User: How can a nanobody grip a sheet surface where small nonpolar patches lie among charged side chains and histidines? The target is the medium/long-chain acyl-CoA thioesterase YigI from Pseudomonadota.

Target: MSKTRIPFPIHIPFVEKLGLELHGFGHGHADLRVDLTEAHTNSWEVAHGGVVMTMLDVAMAHAARSAHAFEPGHRGGVATIEMKTSFMRPAQGQLRAVGKLLHKTATMAFCEAHLYDDSGELCAHASGTFKVLRGLPGRDGVKHTKAVTPPPDQP

Starting nanobody: EVQLVESGGGLVQAGDSLRLSCTASGRTLSDASVAWFRQAPGKEREFVSVILWLILSTDYADSVRGRFSISADSAKNTVYLQMNSLKPEDTAVYYCAVNDGDLFRNPRRPENYDHWGQGTQVTVSS

In silico complex, binder last:
Amino acid sequence: MSKTRIPFPIHIPFVEKLGLELHGFGHGHADLRVDLTEAHTNSWEVAHGGVVMTMLDVAMAHAARSAHAFEPGHRGGVATIEMKTSFMRPAQGQLRAVGKLLHKTATMAFCEAHLYDDSGELCAHASGTFKVLRGLPGRDGVKHTKAVTPPPDQP
Amino acid sequence: EVQLVESGGGLVQAGDSLRLSCTASGRTLSDASVAWFRQAPGKEREFVSVILWLILSTDYADSVRGRFSISADSAKNTVYLQMNSLKPEDTAVYYCAVNDGDLFRNPRRPENYDHWGQGTQVTVSS
Repeated sequence: MSKTRIPFPIHIPFVEKLGLELHGFGHGHADLRVDLTEAHTNSWEVAHGGVVMTMLDVAMAHAARSAHAFEPGHRGGVATIEMKTSFMRPAQGQLRAVGKLLHKTATMAFCEAHLYDDSGELCAHASGTFKVLRGLPGRDGVKHTKAVTPPPDQP
Repeated sequence: EVQLVESGGGLVQAGDSLRLSCTASGRTLSDASVAWFRQAPGKEREFVSVILWLILSTDYADSVRGRFSISADSAKNTVYLQMNSLKPEDTAVYYCAVNDGDLFRNPRRPENYDHWGQGTQVTVSS
């Protein structure tokens, strides 16, 4: 069976454990999807707000990353500084989060994201601010994201 | 003026394959969403497939997933729909559509497309 998803450009254990799928990113945009399971739901049997927020955050972060994938030599990542989420409708079924880079500076990225259910209804919106990093200082020196996967082939 | 021309429709038997083409003039497709919709007699236009060219993402209606494949050729400014294992239920007029928009426009909604082709008939006999 043909698959449309691509591997994430970095190893993100939490995102992988939730079963989030990357279906494309580039040119300041990202497309994430998930098939909801019971493990994703809240007590009303719809997507838990934390899952929704994670999808929006990761979509915005990958939109920001996509701008750096086109700069020579850049192998860092982005870190969330803040985000605001509005939950407008219950989210059920297959969910899709689209992230969009609005503006970047040398060190910051400003993004927006929308989450849709499988009927195409807008269920949630977020805006966020991200720090652009070449490496993350750590206990034993500067940390880098795991090796970058090549961008997807153009059709 | 943006124009989209579909071709490749026809009459086939169940189980056969067809390839539809949609060629654009007046606009390059390299930053667009290009979709296929279909409309059977007496029914509403329904989403079939889309390619989100900017990020190379594709999507399919559940009824065609695994049987249909969308692709693009930027040199020819053309999008293709490969339709395999055709069923009588696939009988419809197939339209291609393009928007010039923001990926925030839901690509499954026909109201989010700015230009439409005239359509090509696909008829699948049992």

Advisor: It has to cover those patches while giving nearby polar groups partners. Here, CDR2 meets the target's H23–R33 stretch, while CDR3 lies mainly across its R96–E121 region. Numbering is sequential along each chain, not by an antibody scheme. Every structure, gain, loss and tie here is computed rather than measured.

User: Sort the binder substitutions S57D+R109N into a bin: stronger, weaker or no change.

Advisor: Weaker, by prediction. S57 in CDR2 hydrogen-bonds to the target's D31, R33 and H23 backbone, and R109 in CDR3 pairs with target E121. The candidate has no reliable pose. An acid beside D31 or the loss of that salt bridge could be responsible.

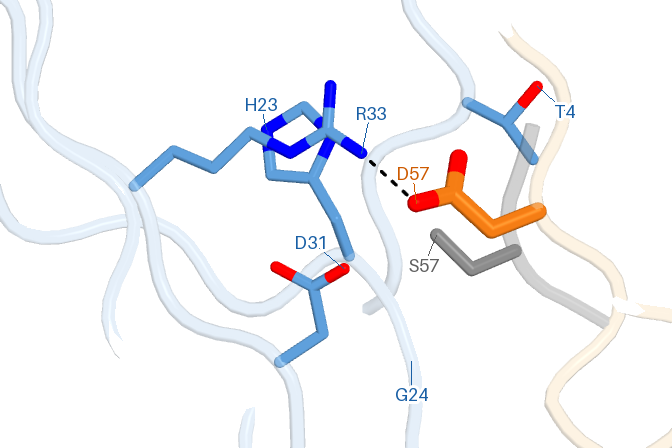
S57D near target H23, D31 and R33, with the old side chain gray, the new one orange and target residues blue. Each close-up shows one of several predicted models, with close polar atoms joined by dashes; the discussion ignores those that don't recur across predictions.

User: Predict the consequence of L52H+L103N+F104T for engagement.

Advisor: Probably weaker engagement. L52 in CDR2 only grazes the target, but CDR3's L103 rests on target H29 and V98, and F104 covers V98, K100 and E112–H114. No convincing pose emerges, plausibly because smaller, polar side chains cover this patch poorly.

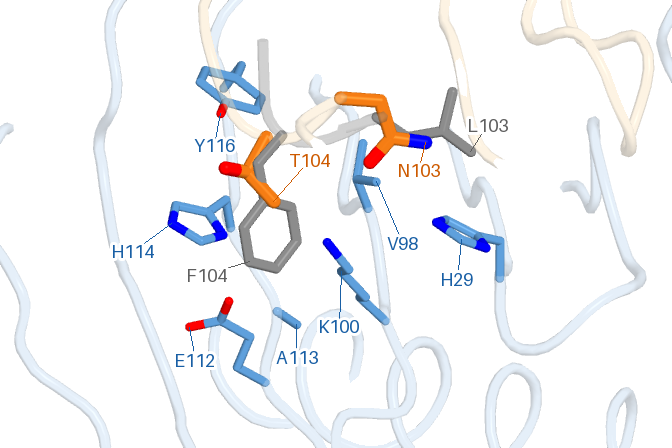
F104T and L103N near target H29, V98, K100 and H114.

User: Would S57R+F104I be preferred over the parent sequence?

Advisor: No, the parent is predicted to bind better, and the candidate's placement is uncertain. Isoleucine stays nonpolar but lacks F104's flat ring, while arginine puts a long cation near target R33. Either could hurt.

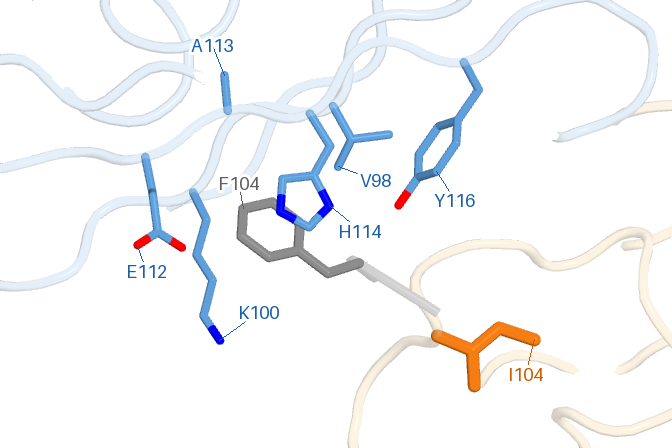
F104I, laid onto the parent's pose, near target V98, K100 and H114.

User: Would you expect L54T to loosen the hold?

Advisor: No, the modelled hold is about unchanged. This CDR2 position keeps its contact with target H27 but loses H29. Hydrogen bonds from binder S57 to target D31 and R33, and from binder N106 to target G120, also disappear. The contacts don't explain why this costs so little.

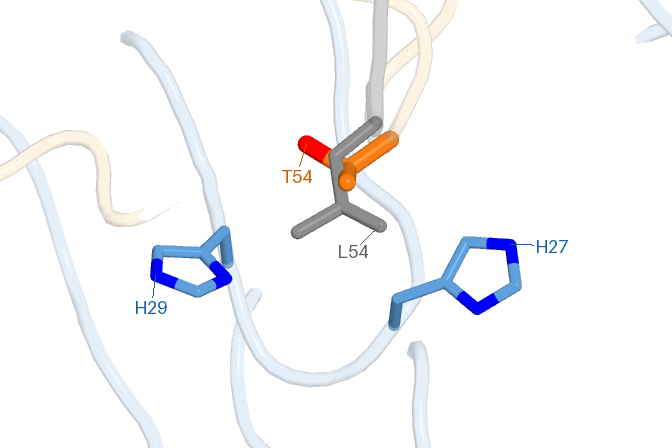
L54T beside target H27 and H29.

User: Which bin does L52F belong in?

Advisor: Stronger binder, as computed, so it becomes the parent sequence. Leucine merely brushes target D31 and R96, whereas phenylalanine packs against R96. An aromatic face likely suits arginine's flat, charged end and the carbon chain behind it.

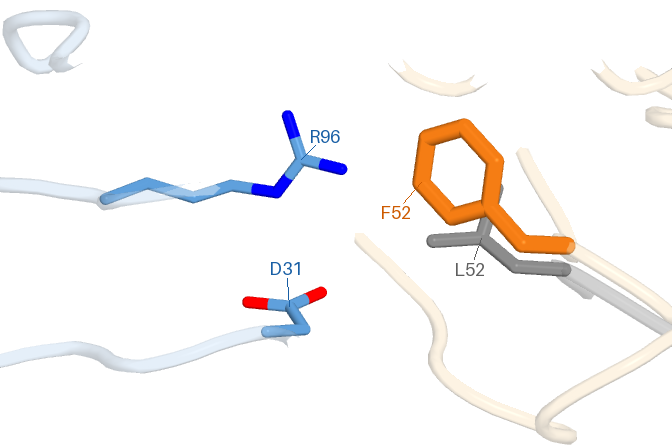
L52F beside target D31 and R96.

User: What does L54V+I55T+P107A do to engagement?

Advisor: Probably much weaker engagement, with no dependable pose. In CDR2, L54 touches target H27 and I55 lies over G24–G26, where glycines leave backbone accessible to a nonpolar side chain. Threonine may cover it poorly. CDR3's P107 hardly reaches target R96, but could help shape its loop.

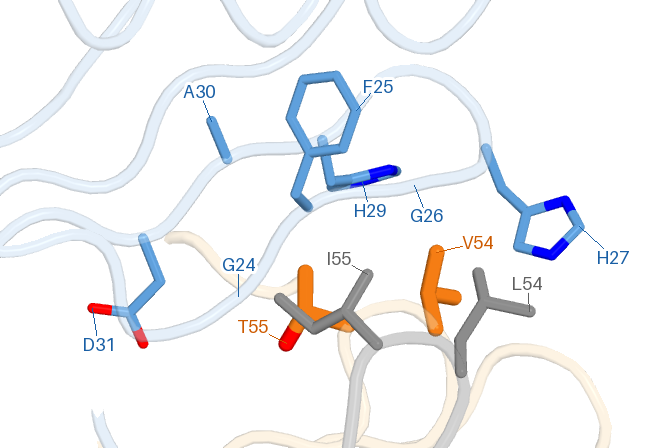
I55T and L54V near target G24, F25, G26 and H27.

User: Is S57H+D102W+R108T preferable to the parent?

Advisor: No, the parent is expected to bind far better, and the candidate finds no clear placement. It gives up the serine that bonds to target D31 and the salt bridge from CDR3's D102 to target K100, adding bulk at both positions. R108, also in CDR3, only skims target D118, making it a less obvious suspect.

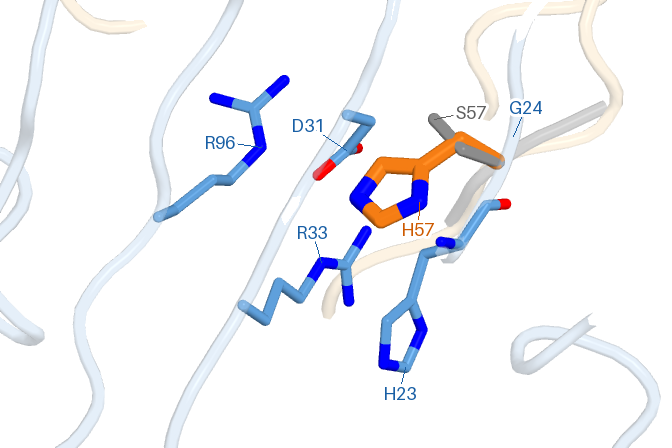
S57H, laid onto the parent's pose, near target H23, D31 and R33.

User: Should F52N+L103V loosen the grip?

Advisor: Yes, it loosens in the prediction, and the pose becomes uncertain. Asparagine removes the ring against target R96, while valine has less reach than leucine toward target H29 and V98. Both may reduce packing, though their effects can't be separated.

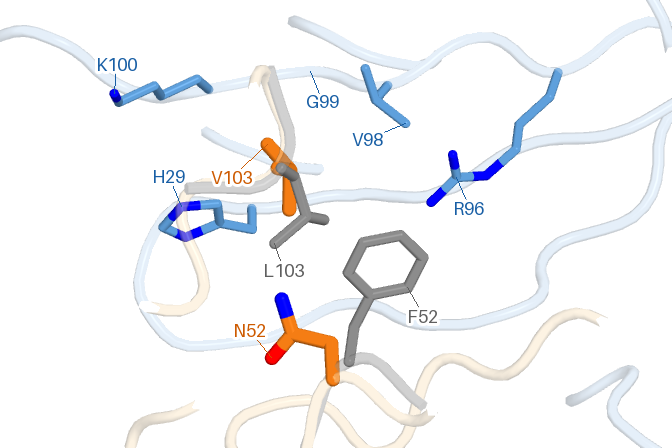
L103V and F52N near target H29, R96 and V98.

User: Stronger, weaker or no change for R108S?

Advisor: Essentially no predicted change, so the parent stays. Arginine's glancing contact with target D118 gives way to a serine with no lasting contact. That positive charge apparently contributes little here.

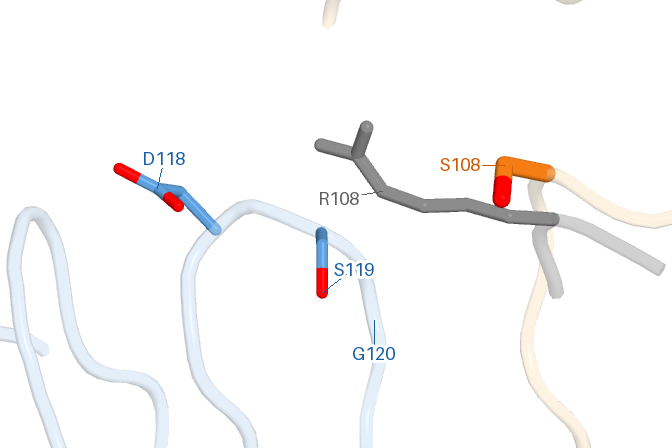
R108S near target D118, S119 and G120.

User: How does R105F+N106H affect engagement?

Advisor: Probably much stronger engagement, and both CDR3 substitutions carry forward. R105 has no stable partner, whereas F105 hydrogen-bonds through its backbone to target R96 and Y116. N106's bond to the target's G120 backbone gives way to H106 packing on Y116 and G120 and bonding to the D117 backbone.

Elsewhere, binder L54 and S57 gain packing on target H29 and H23 respectively, while binder T58 and L103 lose target T4 and V98. The loop may sit better overall, but neither substitution can be credited alone.

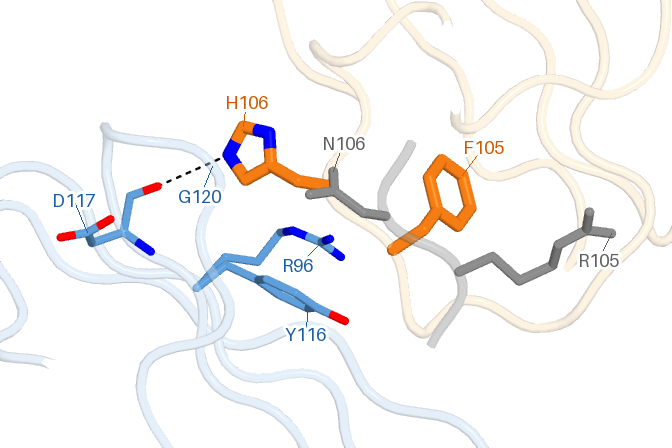
N106H and R105F beside target R96, Y116, D117 and G120.

User: Would you choose D59N+D102N+F105W over this parent?

Advisor: No, the parent binds far better in the model, and the candidate lacks a trustworthy pose. D59 in CDR2 now scarcely meets target R33, but neutralizing D102 removes the charge pairing with target K100. The larger tryptophan might also disturb position 105's backbone bonds.

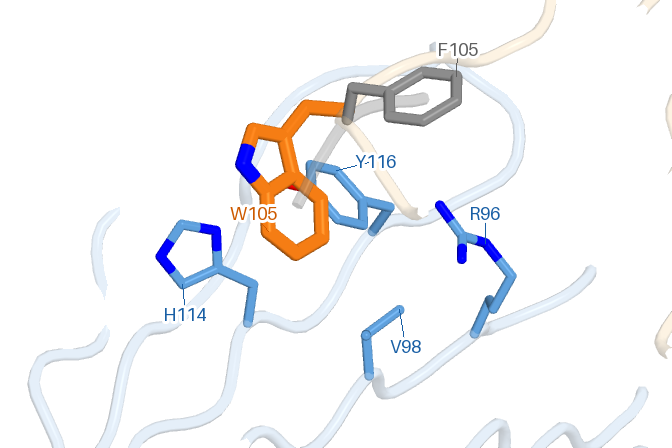
F105W, laid onto the parent's pose, near target R96, V98, H114 and Y116.

User: Do you expect S57D+P107G to loosen the hold?

Advisor: Yes, the predicted hold loosens greatly, with no settled pose. S57 fits against target H23 and D31, so aspartate again risks repulsion from D31. Replacing proline with glycine may also make CDR3 too flexible.

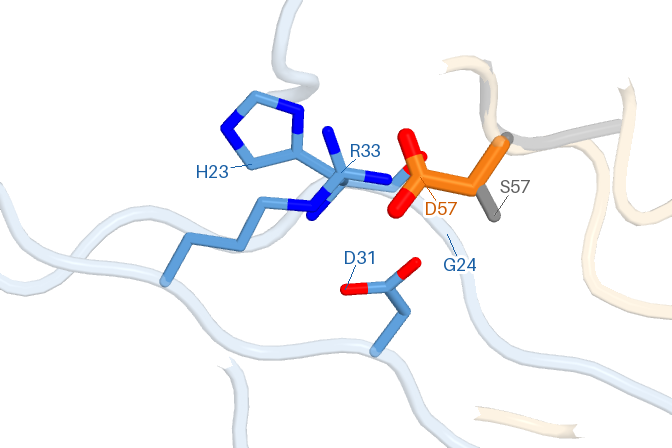
S57D, laid onto the parent's pose, near target H23, D31 and R33.

User: Where would you sort L103D?

Advisor: A much weaker binder, computationally, with no reliable placement. This single substitution replaces the leucine resting on target H29. A carboxylate probably pays heavily for shedding water there and offers little nonpolar surface in return.

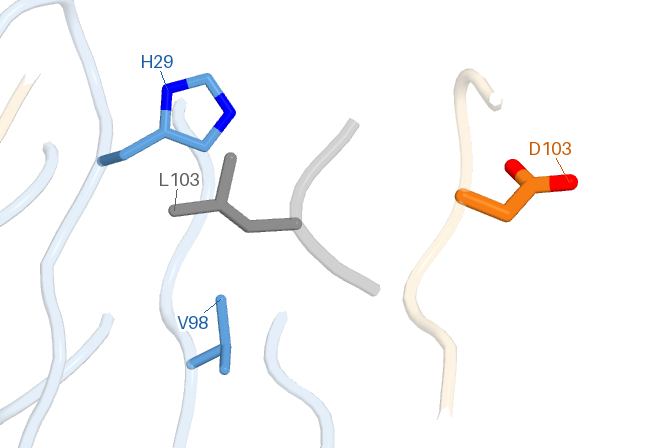
L103D, laid onto the parent's pose, near target H29 and V98.

User: What follows for engagement from L54Y+F104H?

Advisor: Probably far weaker engagement, and the pose is unresolved. Tyrosine may crowd target H27 and H29, where leucine fits. Histidine keeps a ring at 104, but a smaller, more polar one that may suit the patch around target V98 less well.

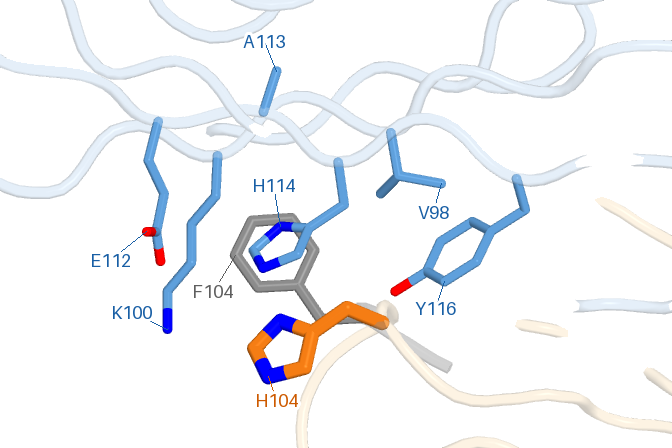
F104H near target V98, K100, A113 and H114.

User: Does L54F+S57N+F104T beat the parent?

Advisor: No, the parent's predicted binding is far better, and no credible pose appears. The candidate enlarges the side chains facing target H27, H29 and D31 while removing F104's broad cover over V98 and H114. Crowding, lost packing or both could explain it.

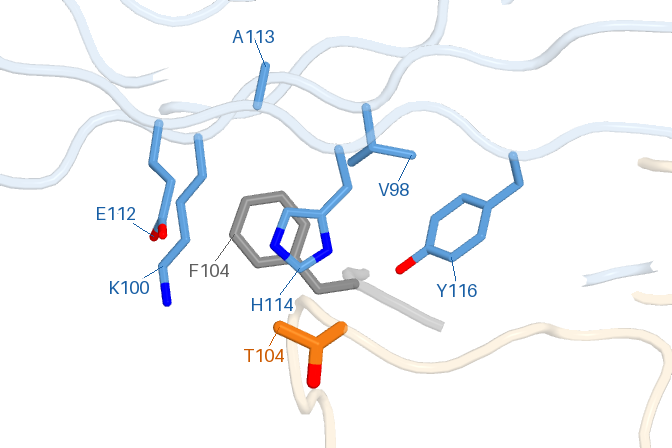
F104T, laid onto the parent's pose, near target V98, K100 and H114.

User: Would T58V+D59Y+R108K loosen the grip?

Advisor: No, it is predicted to tighten it, and all three are kept. In CDR2, V58 retains the backbone bond to target R33 and adds packing on T4, as does framework Y60. Y59 turns a marginal contact with R33 into packing and hydrogen-bonds to target Q94, plausibly using both ring and hydroxyl. K108, where arginine had no steady contact, bonds to the target's D118 backbone and touches S119. Their individual shares are unknown.

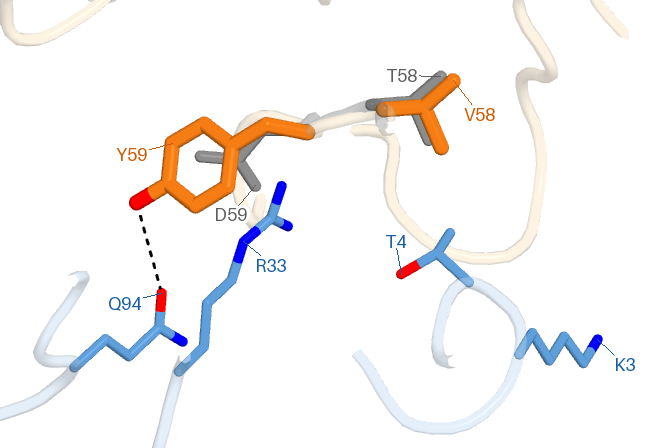
T58V and D59Y near target T4, R33 and Q94.

User: Which design comes out best, and what does this target want?

Advisor: The best carries L52F+T58V+D59Y+R105F+N106H+R108K. Its modelled interface is confident, and its predicted binding is far better than the starting design's.

Final nanobody: EVQLVESGGGLVQAGDSLRLSCTASGRTLSDASVAWFRQAPGKEREFVSVIFWLILSVYYADSVRGRFSISADSAKNTVYLQMNSLKPEDTAVYYCAVNDGDLFFHPKRPENYDHWGQGTQVTVSS

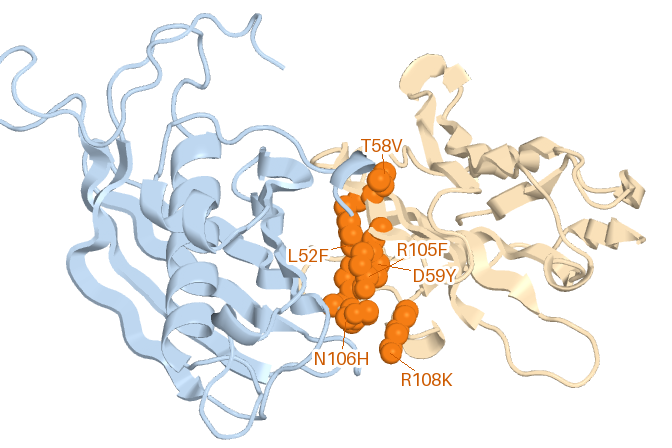
The final complex, with the target pale blue, the binder pale orange and side chains that differ from the start as orange spheres.

Advisor: The predictions favor aromatic rings against the target's arginines: binder F52 on R96 and Y59 on R33. They favor nonpolar cover from binder I55 over G24–G26, V58 on T4, L103 on H29 and F104 across the V98–H114 patch. Binder F105, H106 and K108 supply hydrogen bonds around R96 and Y116–D118, while small, polar S57 meets D31. Binder D102 and R109 complement the charges of K100 and E121.

Binder position 54 tolerates threonine, and 108 tolerates serine. The clearest thing to avoid is an acid at 103. The predictions also disfavor candidates that replace F104, enlarge or charge S57, remove P107 or break the salt bridges, though those warnings all rest on combined substitutions.